Fitting a nanobody to a lipocalin-like protein from Flavobacterium

A site that mixes hydrocarbon with charge poses a double problem: a binder must cover the nonpolar surface while compensating any polar groups it deprives of water. The target here, a lipocalin-like domain-containing protein from Flavobacterium, presents aliphatic and aromatic side chains on its strands, close to loops bearing aspartate and glutamate. The structures and outcomes described below are computed predictions, plausible but untested by experiment.

Target sequence: MKKVLGLSLALAFFASCSDDDGPVDMGKLTRKWYQVSTEANGETEPYDENEVCGKDYIEFISGGTFKSVDVYDCDGTMPLMDTSTDTYTTSGHTITVGSGSNTGSVTVEKLNSNELKISYQDDWDGDGDEEKVIETYTSTP

Starting nanobody: EVQLVESGGGVVQPGGSLRLSCVASRIIVSLNNMAWYRQTPGNQRDWLATISFLGARGYADSVKGRFTVSRDNAKNTVYLQMNSLRPEDTALYYCRDTTDDYWGQGTLVTVSS

Structure prediction before any mutation:
């Protein structure tokens, strides 16, 4: 079954080129991902909380380990890090972190060897309305 | 029942620093989106910062570069590091689980010379 986005999909092969529903290669998930931006309510906020000595990242490890690294300070050029781990699973384009009754899930919107976009619904900026939040990551530090 | 307990507030001089903590029970901070707000008398609560469960962070313009949200998942705790504090930062500071819409009780920060 062929999914067609919009009535004139056959006429729009190059503009957006399936970026929103484009290729999601879940086999590319297992690497380090560095935060690029968060988008909500049509506003994009670039990630600017990295220390000069190293960047925050998340990592999906083959075998089902999810790792989150927060570089919170520098000792000279040495990054001081908080690291946490949990388990993750995938089903289709959904990543679920945690186990049992305590899990969080996100939808993968784009995934290749360089870029990961995930989405969820949340009242992220506190205005009382839930909105689609899109987090963008790069595999390039 | 879910509880979010803020602490670390106090009185500090302008230019000073404070670190607020929010200890959660009955939810897991690493699996929820967590946020900080503040409120001055007679005003609505203002959003300050959010940390998503995957670690994305966002800040209101008024605090960018001065405040940092972080978490320690082993302690089930969210932090707000506040640097270069100004008198206008005087407020009651709240932690919120924005995924499930739970609020803490608040901790008072007073910045005065």
């Amino acid at each position: 079954m062929k999914k067609v986005l919009g009535l004139s999909l056959a006429l729009a092969f190059f503009a957006s080129c399936s970026d929103d529903d484009g290729p999601v290669d879940m086999g590319k998930l297992t690497r380090k991902w560095y935060q690029v931006s968060t988008e909500a309510n049509g506003e994009t906020e670039p990630y600017d909380e990295n220390e000069v000595c190293g960047k925050d990242y998340i990592e999906f490890i083959s075998g089902g380990t999810f790792k989150s690294v927060d570089v919170y300070d520098c000792d000279g050029t040495m990054p001081l890090m908080d690291t946490s781990t949990d388990t993750y699973t995938t089903s289709g384009h959904t990543i679920t972190v945690g186990s049992g009754s305590n899990t969080g899930s996100v939808t993968v919107e784009k995934l290749n060897s360089n870029e990961l976009k995930i989405s969820y619904q949340d009242d992220w900026d506190g205005d009382g309305d839930e909105e689609k939040v899109i987090e963008t990551y790069t595999s390039t530090p | 029942e879910v509880q979010l307990v803020e602490s670390g507030g106090g009185v500090v001089q302008p230019g000073g620093s404070l670190r607020l903590s929010c200890v959660a029970s009955r939810i897991i901070v690493s699996l929820n989106n967590m946020a900080w707000y503040r409120q001055t008398p007679g005003n609505q609560r203002d959003w300050l910062a959010t940390i998503s469960f995957l670690g994305a962070r966002g800040y209101a313009d008024s605090v960018k570069g001065r405040f940092t949200v972080s978490r320690d998942n082993a302690k089930n705790t969210v932090y707000l590091q506040m640097n270069s504090l100004r008198p206008e930062d005087t407020a009651l500071y709240y932690c919120r689980d924005t995924t499930d819409d739970y609020w803490g009780q608040g901790t008072l920060v007073t910045v005065s010379s």

Each chain is numbered sequentially, without an antibody numbering scheme. The 113-residue nanobody meets the target through its binding loops, CDR1 to CDR3, and part of its framework. Every variant is made from the best design so far, called the template, and all substitutions are in the binder.

(1) S52→G removes a CDR2 hydroxyl that hydrogen-bonds to target E135. The prediction is of a probably neutral change, and the template stays. Glycine only grazes target Y120 and W124, while binder R57 loses its salt bridge to target D70 and binder N73 its hydrogen bond to target S84. These polar links may be worth little more than the hydration they replace.

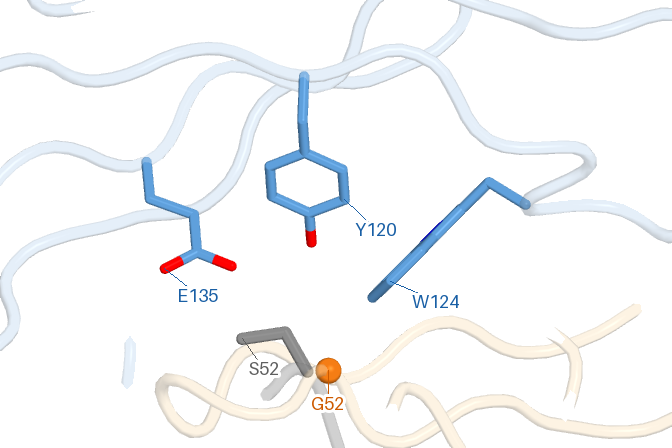
S52→G beside target Y120, W124 and E135, with the old side chain in gray, the new residue in orange and target residues in blue. These views use one predicted model apiece and draw its polar contacts as dashes; the discussion ignores those that don't recur across predictions.

(2) L31→R replaces a CDR1 leucine lying against target V97, G98 and N102. With the template as baseline, predicted affinity rises greatly, and R31 is carried forward. Arginine forms a salt bridge with target D86, lies along G98, N102 and T103, and hydrogen-bonds to the backbone of S99 and N102. Its long stem probably preserves packing while its guanidinium group supplies charge and hydrogen-bond donors that leucine lacks.

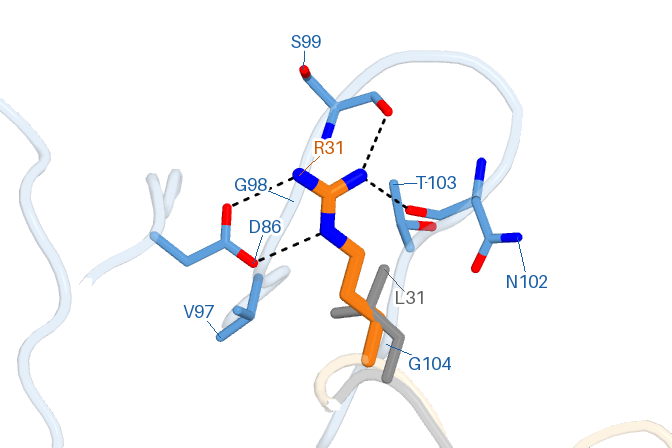
L31→R with target D86, V97, G98, S99, N102 and T103.

(3) R31→V puts a short, branched side chain in place of the arginine that engages target D86 and the loop around N102. This binder is expected to hold the target less well than the template, which is retained. Valine touches target V97, N102 and T103 but makes neither the salt bridge nor the backbone hydrogen bonds. Packing alone appears to be a poor exchange.

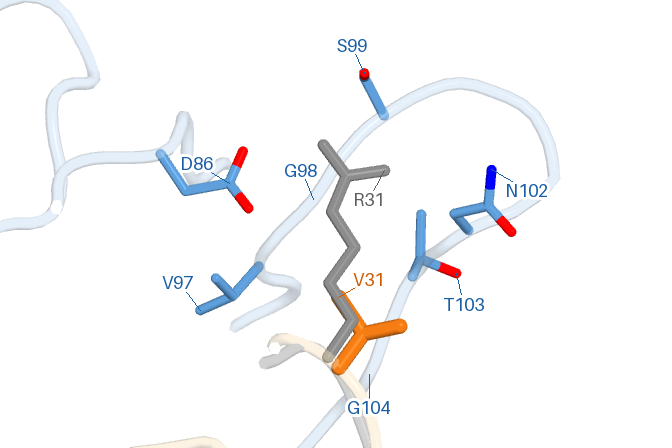
R31→V with target D86, V97, N102 and T103.

(4) N33→L and L54→F alter a CDR1 asparagine resting on target Y120 and a CDR2 leucine among target I58, F66, V106 and I118. The prediction flags a possible affinity gain, and both enter the template. L33 covers target Y120, D122 and W124. F54 keeps the leucine's partners, adds target F60, V97 and Y137, and hydrogen-bonds through its backbone to target Q35. The ring plausibly fills this hydrophobic pocket more completely, although either substitution could be responsible.

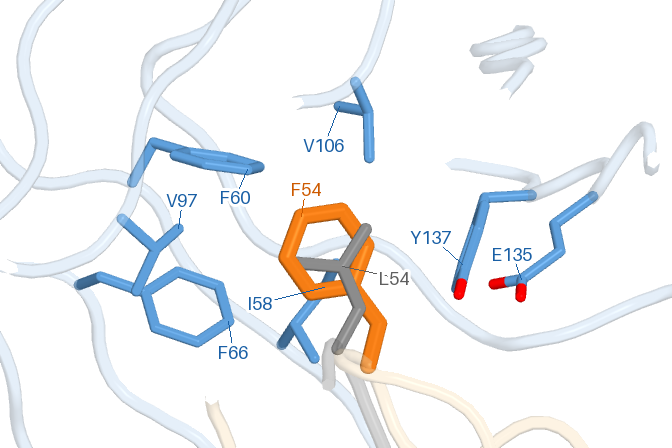
L54→F among target I58, F60, F66, V97, V106 and Y137.

(5) R31→L with N32→R moves the positive charge one place along CDR1. Beforehand, R31 pairs with target D86, and N32 hydrogen-bonds to target N102. Computed binding places the variant below the template, and it is set aside. L31 meets target V97, N102 and T103, while R32 bonds to the backbone of target T103 without taking over the salt bridge. The placement of the charge seems to matter, since the loop's net charge is unchanged.

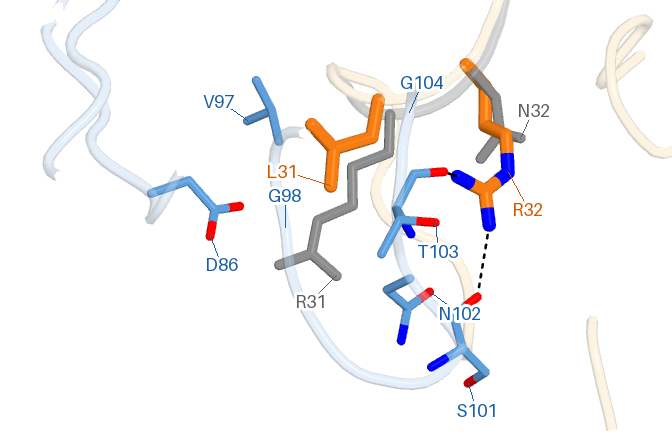
R31→L and N32→R near target D86, V97, N102 and T103.

(6) F53→M and A56→Y change CDR2 residues that touch target V106 and Y120, and target E135, respectively. It would seem that the pair leaves predicted affinity higher, and both are kept. M53 settles against target V97 and G104. Y56 spreads over target Q35, S37, T38, Y47, W124, E135 and Y137, hydrogen-bonding to the backbone of V36, S37 and T136. Covering surface beyond alanine's reach is a likely benefit, but the methionine's share cannot be separated.

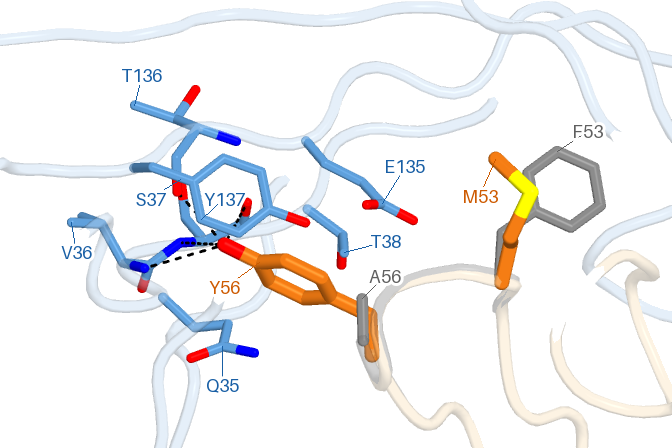
A56→Y and F53→M with target Q35 to T38 and E135 to Y137.

(7) F54→W enlarges the ring in the pocket lined by target I58, F60, F66 and their neighbors. The modelled effect is probably neutral, so F54 stays. Tryptophan retains the phenylalanine's contacts and reaches target I95, but binder M53 loses touch with target V97. The pocket apparently accepts extra bulk without rewarding it.

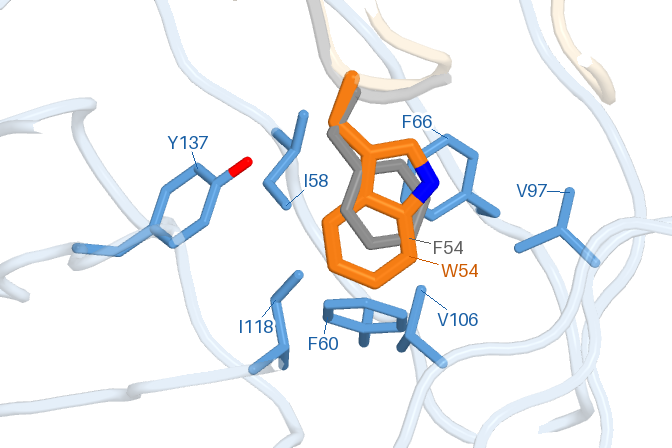
F54→W among target I58, F60, F66, V97, V106, I118 and Y137.

(8) T98→N replaces a CDR3 threonine hydrogen-bonded to target D122. Relative to the template, this lowers predicted affinity, and T98 remains. Asparagine bonds instead to the backbone of target D123, and binder Y56 loses contact with target W124. A short hydroxyl side chain may fit beside this acidic stretch better than a longer amide does.

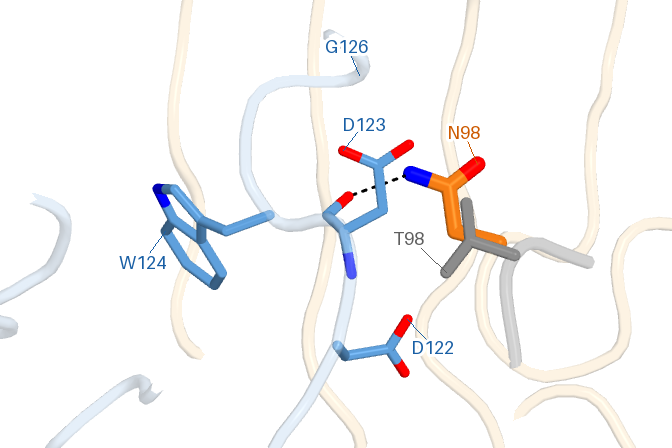
T98→N beside target D122, D123, W124 and G126.

(9) S52→N and R57→H alter the serine bonded to target E135 and a CDR2 arginine now salt-bridged to target E49. The resulting binder is predicted to hold far less well than the template and is dropped. N52 still bonds to target E135, but H57 touches target E49 without an ion pair, as expected of a mostly uncharged side chain. Binder F54 and Y56 also lose hydrogen bonds to target Q35 and V36, respectively. Both the lost charge and a disturbed CDR2 may contribute.

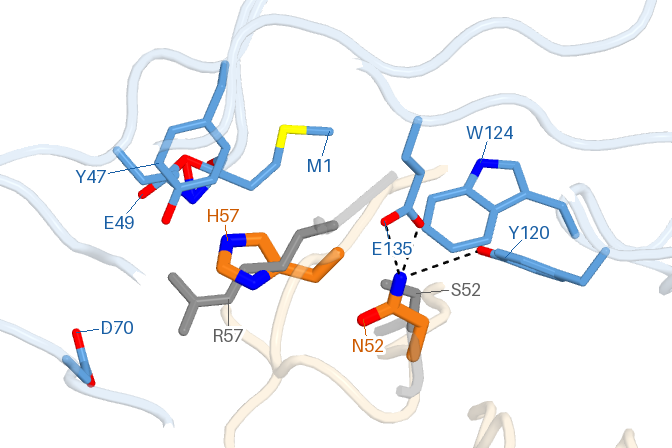
R57→H and S52→N with target Y47, E49, D70, W124 and E135.

(10) I28→L and R96→Y change a CDR1 residue lying on target N102 and a CDR3 arginine paired with target D123. The prediction warns of a possible large loss of affinity, and neither is adopted. L28 still touches target N102, whereas Y96 finds no stable partner, and several CDR2 contacts rearrange. The broken salt bridge is the likelier cause, though this variant does not isolate it.

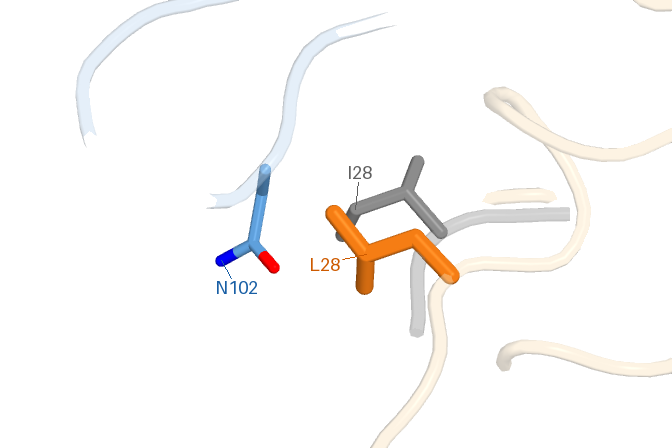
I28→L beside target N102.

(11) R31→L and R57→M replace the arginines paired with target D86 and E49 by nonpolar residues. In computed binding the variant falls far below the template, which stands. L31 lies against target V97, G98, N102 and T103, and M57 against target E49, but both salt bridges are gone. Keeping contact with these surfaces seems not to make up for losing the complementary charges.

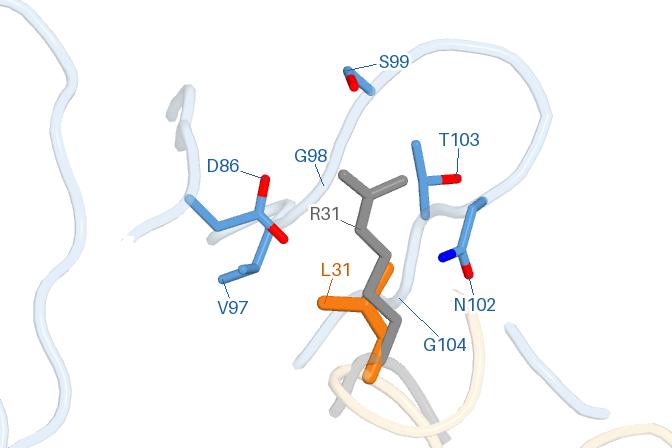
R31→L with target D86, V97, G98, N102 and T103.

(12) L33→S and T98→A shrink the leucine covering target Y120, D122 and W124 and the threonine bonded to target D122. Predicted affinity appears to end up much lower, and the template is unchanged. S33 gains a hydrogen bond to target D122, while A98 scarcely reaches target D122 and D123. Binder T50 also loses its bond to the backbone of target W124. The new polar contacts probably fail to repay the lost packing and bonding.

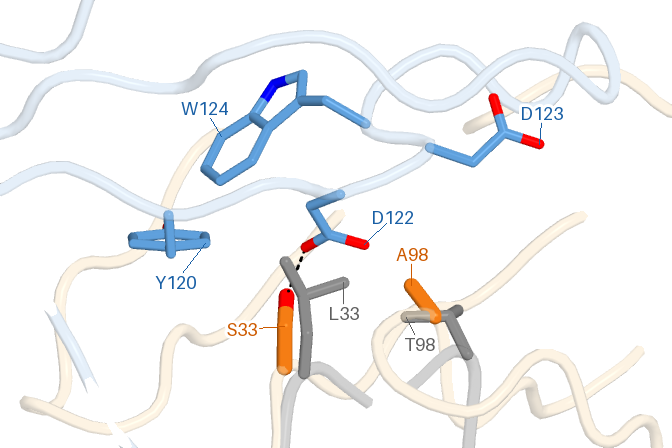
L33→S and T98→A beside target Y120, D122, D123 and W124.

(13) S30→I enlarges a CDR1 serine that only brushes target D86. By prediction this is probably a much worse binder, so S30 stays. Isoleucine makes glancing contact with target S84 and D86, and binder I28 no longer rests on target N102. These small changes do not explain so large an effect.

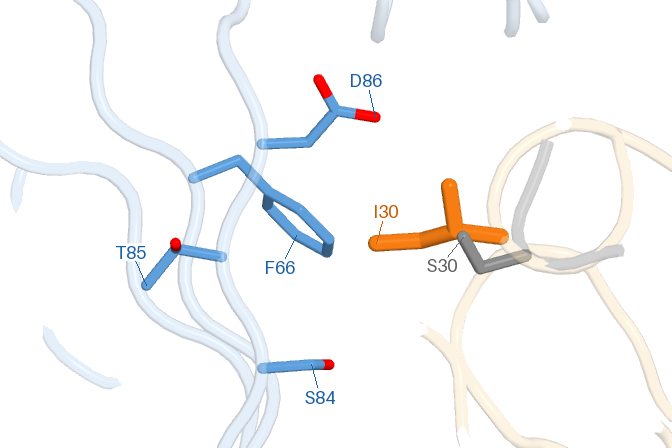
S30→I near target F66, S84, T85 and D86.

(14) Y56→F and G58→H remove the hydroxyl from the tyrosine bonded to the backbone of target V36, S37 and T136, and add a side chain where CDR2 just skims target W124. Against the template, the pair raises predicted affinity, and both are carried forward. F56 gives up those bonds and target W124 but keeps its other packing. H58 hydrogen-bonds to target E45 and lies against W124 and D125. The hydroxyl thus looks dispensable in this setting; the gain may come from histidine, phenylalanine or both.

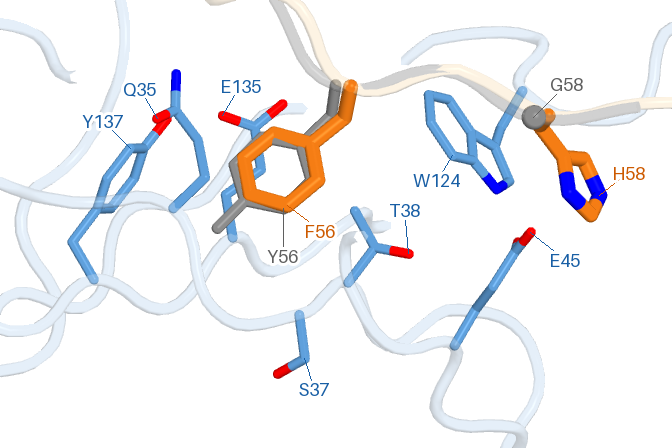
Y56→F and G58→H with target Q35, S37, T38, E45, W124, E135 and Y137.

(15) R31→T puts a small polar residue in place of the arginine that links target D86 with the backbone of S99 and N102. The threonine-bearing binder is expected to hold less well than the template, and R31 is retained. T31 merely rests against target V97 and T103. Like leucine and valine, it presumably lacks the reach and charge that serve arginine here.

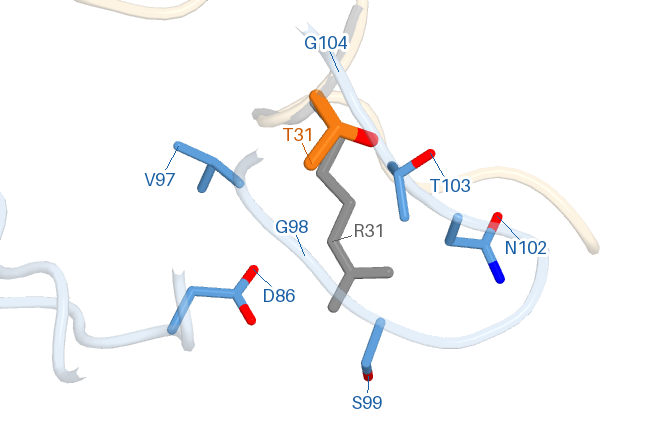
R31→T with target D86, V97, S99, N102 and T103.

(16) I28→L, now made alone, changes a residue whose backbone hydrogen-bonds to target N102. The prediction signals possibly no effect on affinity, and I28 stays. Leucine keeps the same bond, as is reasonable for a main-chain interaction. This strengthens the suspicion that R96→Y drives the loss in variant 10, although the templates differ.

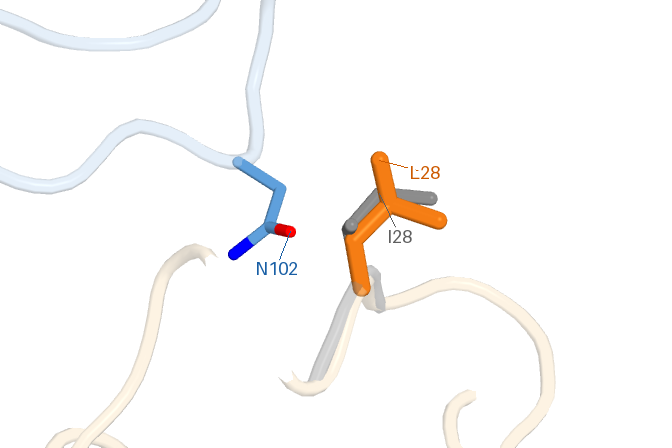
I28→L with target N102.

(17) D100→T removes a CDR3 negative charge that lies at the fringe of target N102. Computed binding puts the variant level with the template, which is kept. Threonine makes no lasting contact with the target. Removing an acid from the binder apparently brings little at so peripheral a position, even against an acidic partner.

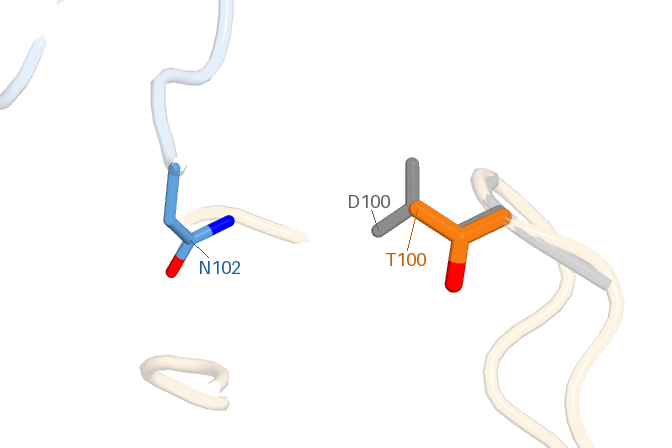
D100→T near target N102.

(18) R31→K and F54→L change the cation paired with target D86 and the ring in the pocket around target F60 and F66. Together they would seem to leave predicted affinity far lower, and neither is kept. The binder shifts on the target. K31 preserves the salt bridge but not the backbone hydrogen bonds, while L54 retains only target I58, F66 and I118. Conserving charge and hydrophobicity is apparently insufficient when shape changes, though the loss cannot be apportioned.

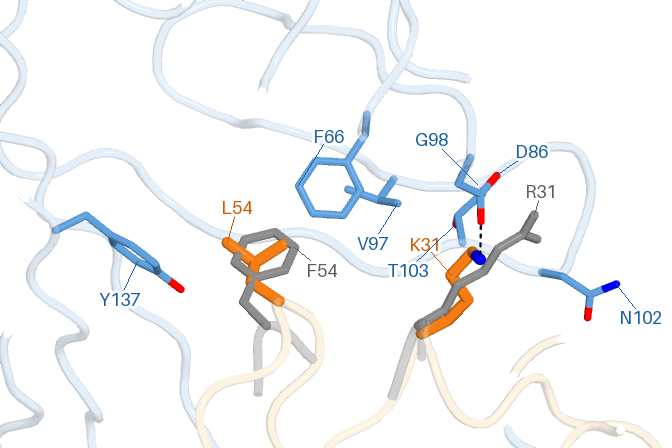
F54→L and R31→K with target F66, D86, V97, N102, T103 and Y137.

The best design overall is variant 14, which differs from the start by L31→R, N33→L, F53→M, L54→F, A56→F and G58→H. It is predicted to bind far better than the starting nanobody, and its interface is modelled with confidence.

Final sequence: EVQLVESGGGVVQPGGSLRLSCVASRIIVSRNLMAWYRQTPGNQRDWLATISMFGFRHYADSVKGRFTVSRDNAKNTVYLQMNSLRPEDTALYYCRDTTDDYWGQGTLVTVSS

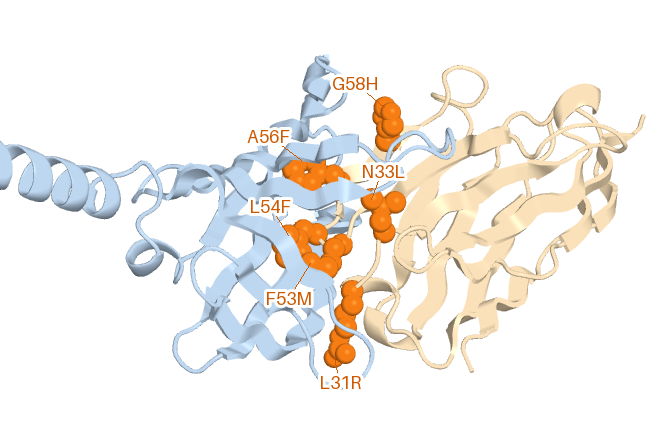
The final complex, with the target in pale blue, the binder in pale orange and side chains that differ from the start as orange spheres.

The predictions favor a binder with an aromatic CDR2 flanked by well-placed positive charges. At binder position 54, phenylalanine suits the hydrophobic pocket, and tryptophan does about as well. At 56, a ring covers the target strands around S37 and E135 and seems to need no hydroxyl. Binder L33 and M53 provide nonpolar contact, and H58 reaches target E45 and W124. The gains at all these positions come from paired substitutions, so individual credit is uncertain.

The clearest preference is for arginine at binder position 31, where it engages both target D86 and the neighboring loop backbone. The predictions also favor keeping binder T98 against target D122 and a small serine at 30 and, on less direct evidence, binder R57 and R96 opposite target E49 and D123. They disfavor removing or displacing these charges, shrinking the nonpolar side chains at 33 and 54, at least in the combinations tried, and placing a bulky, branched residue at 30.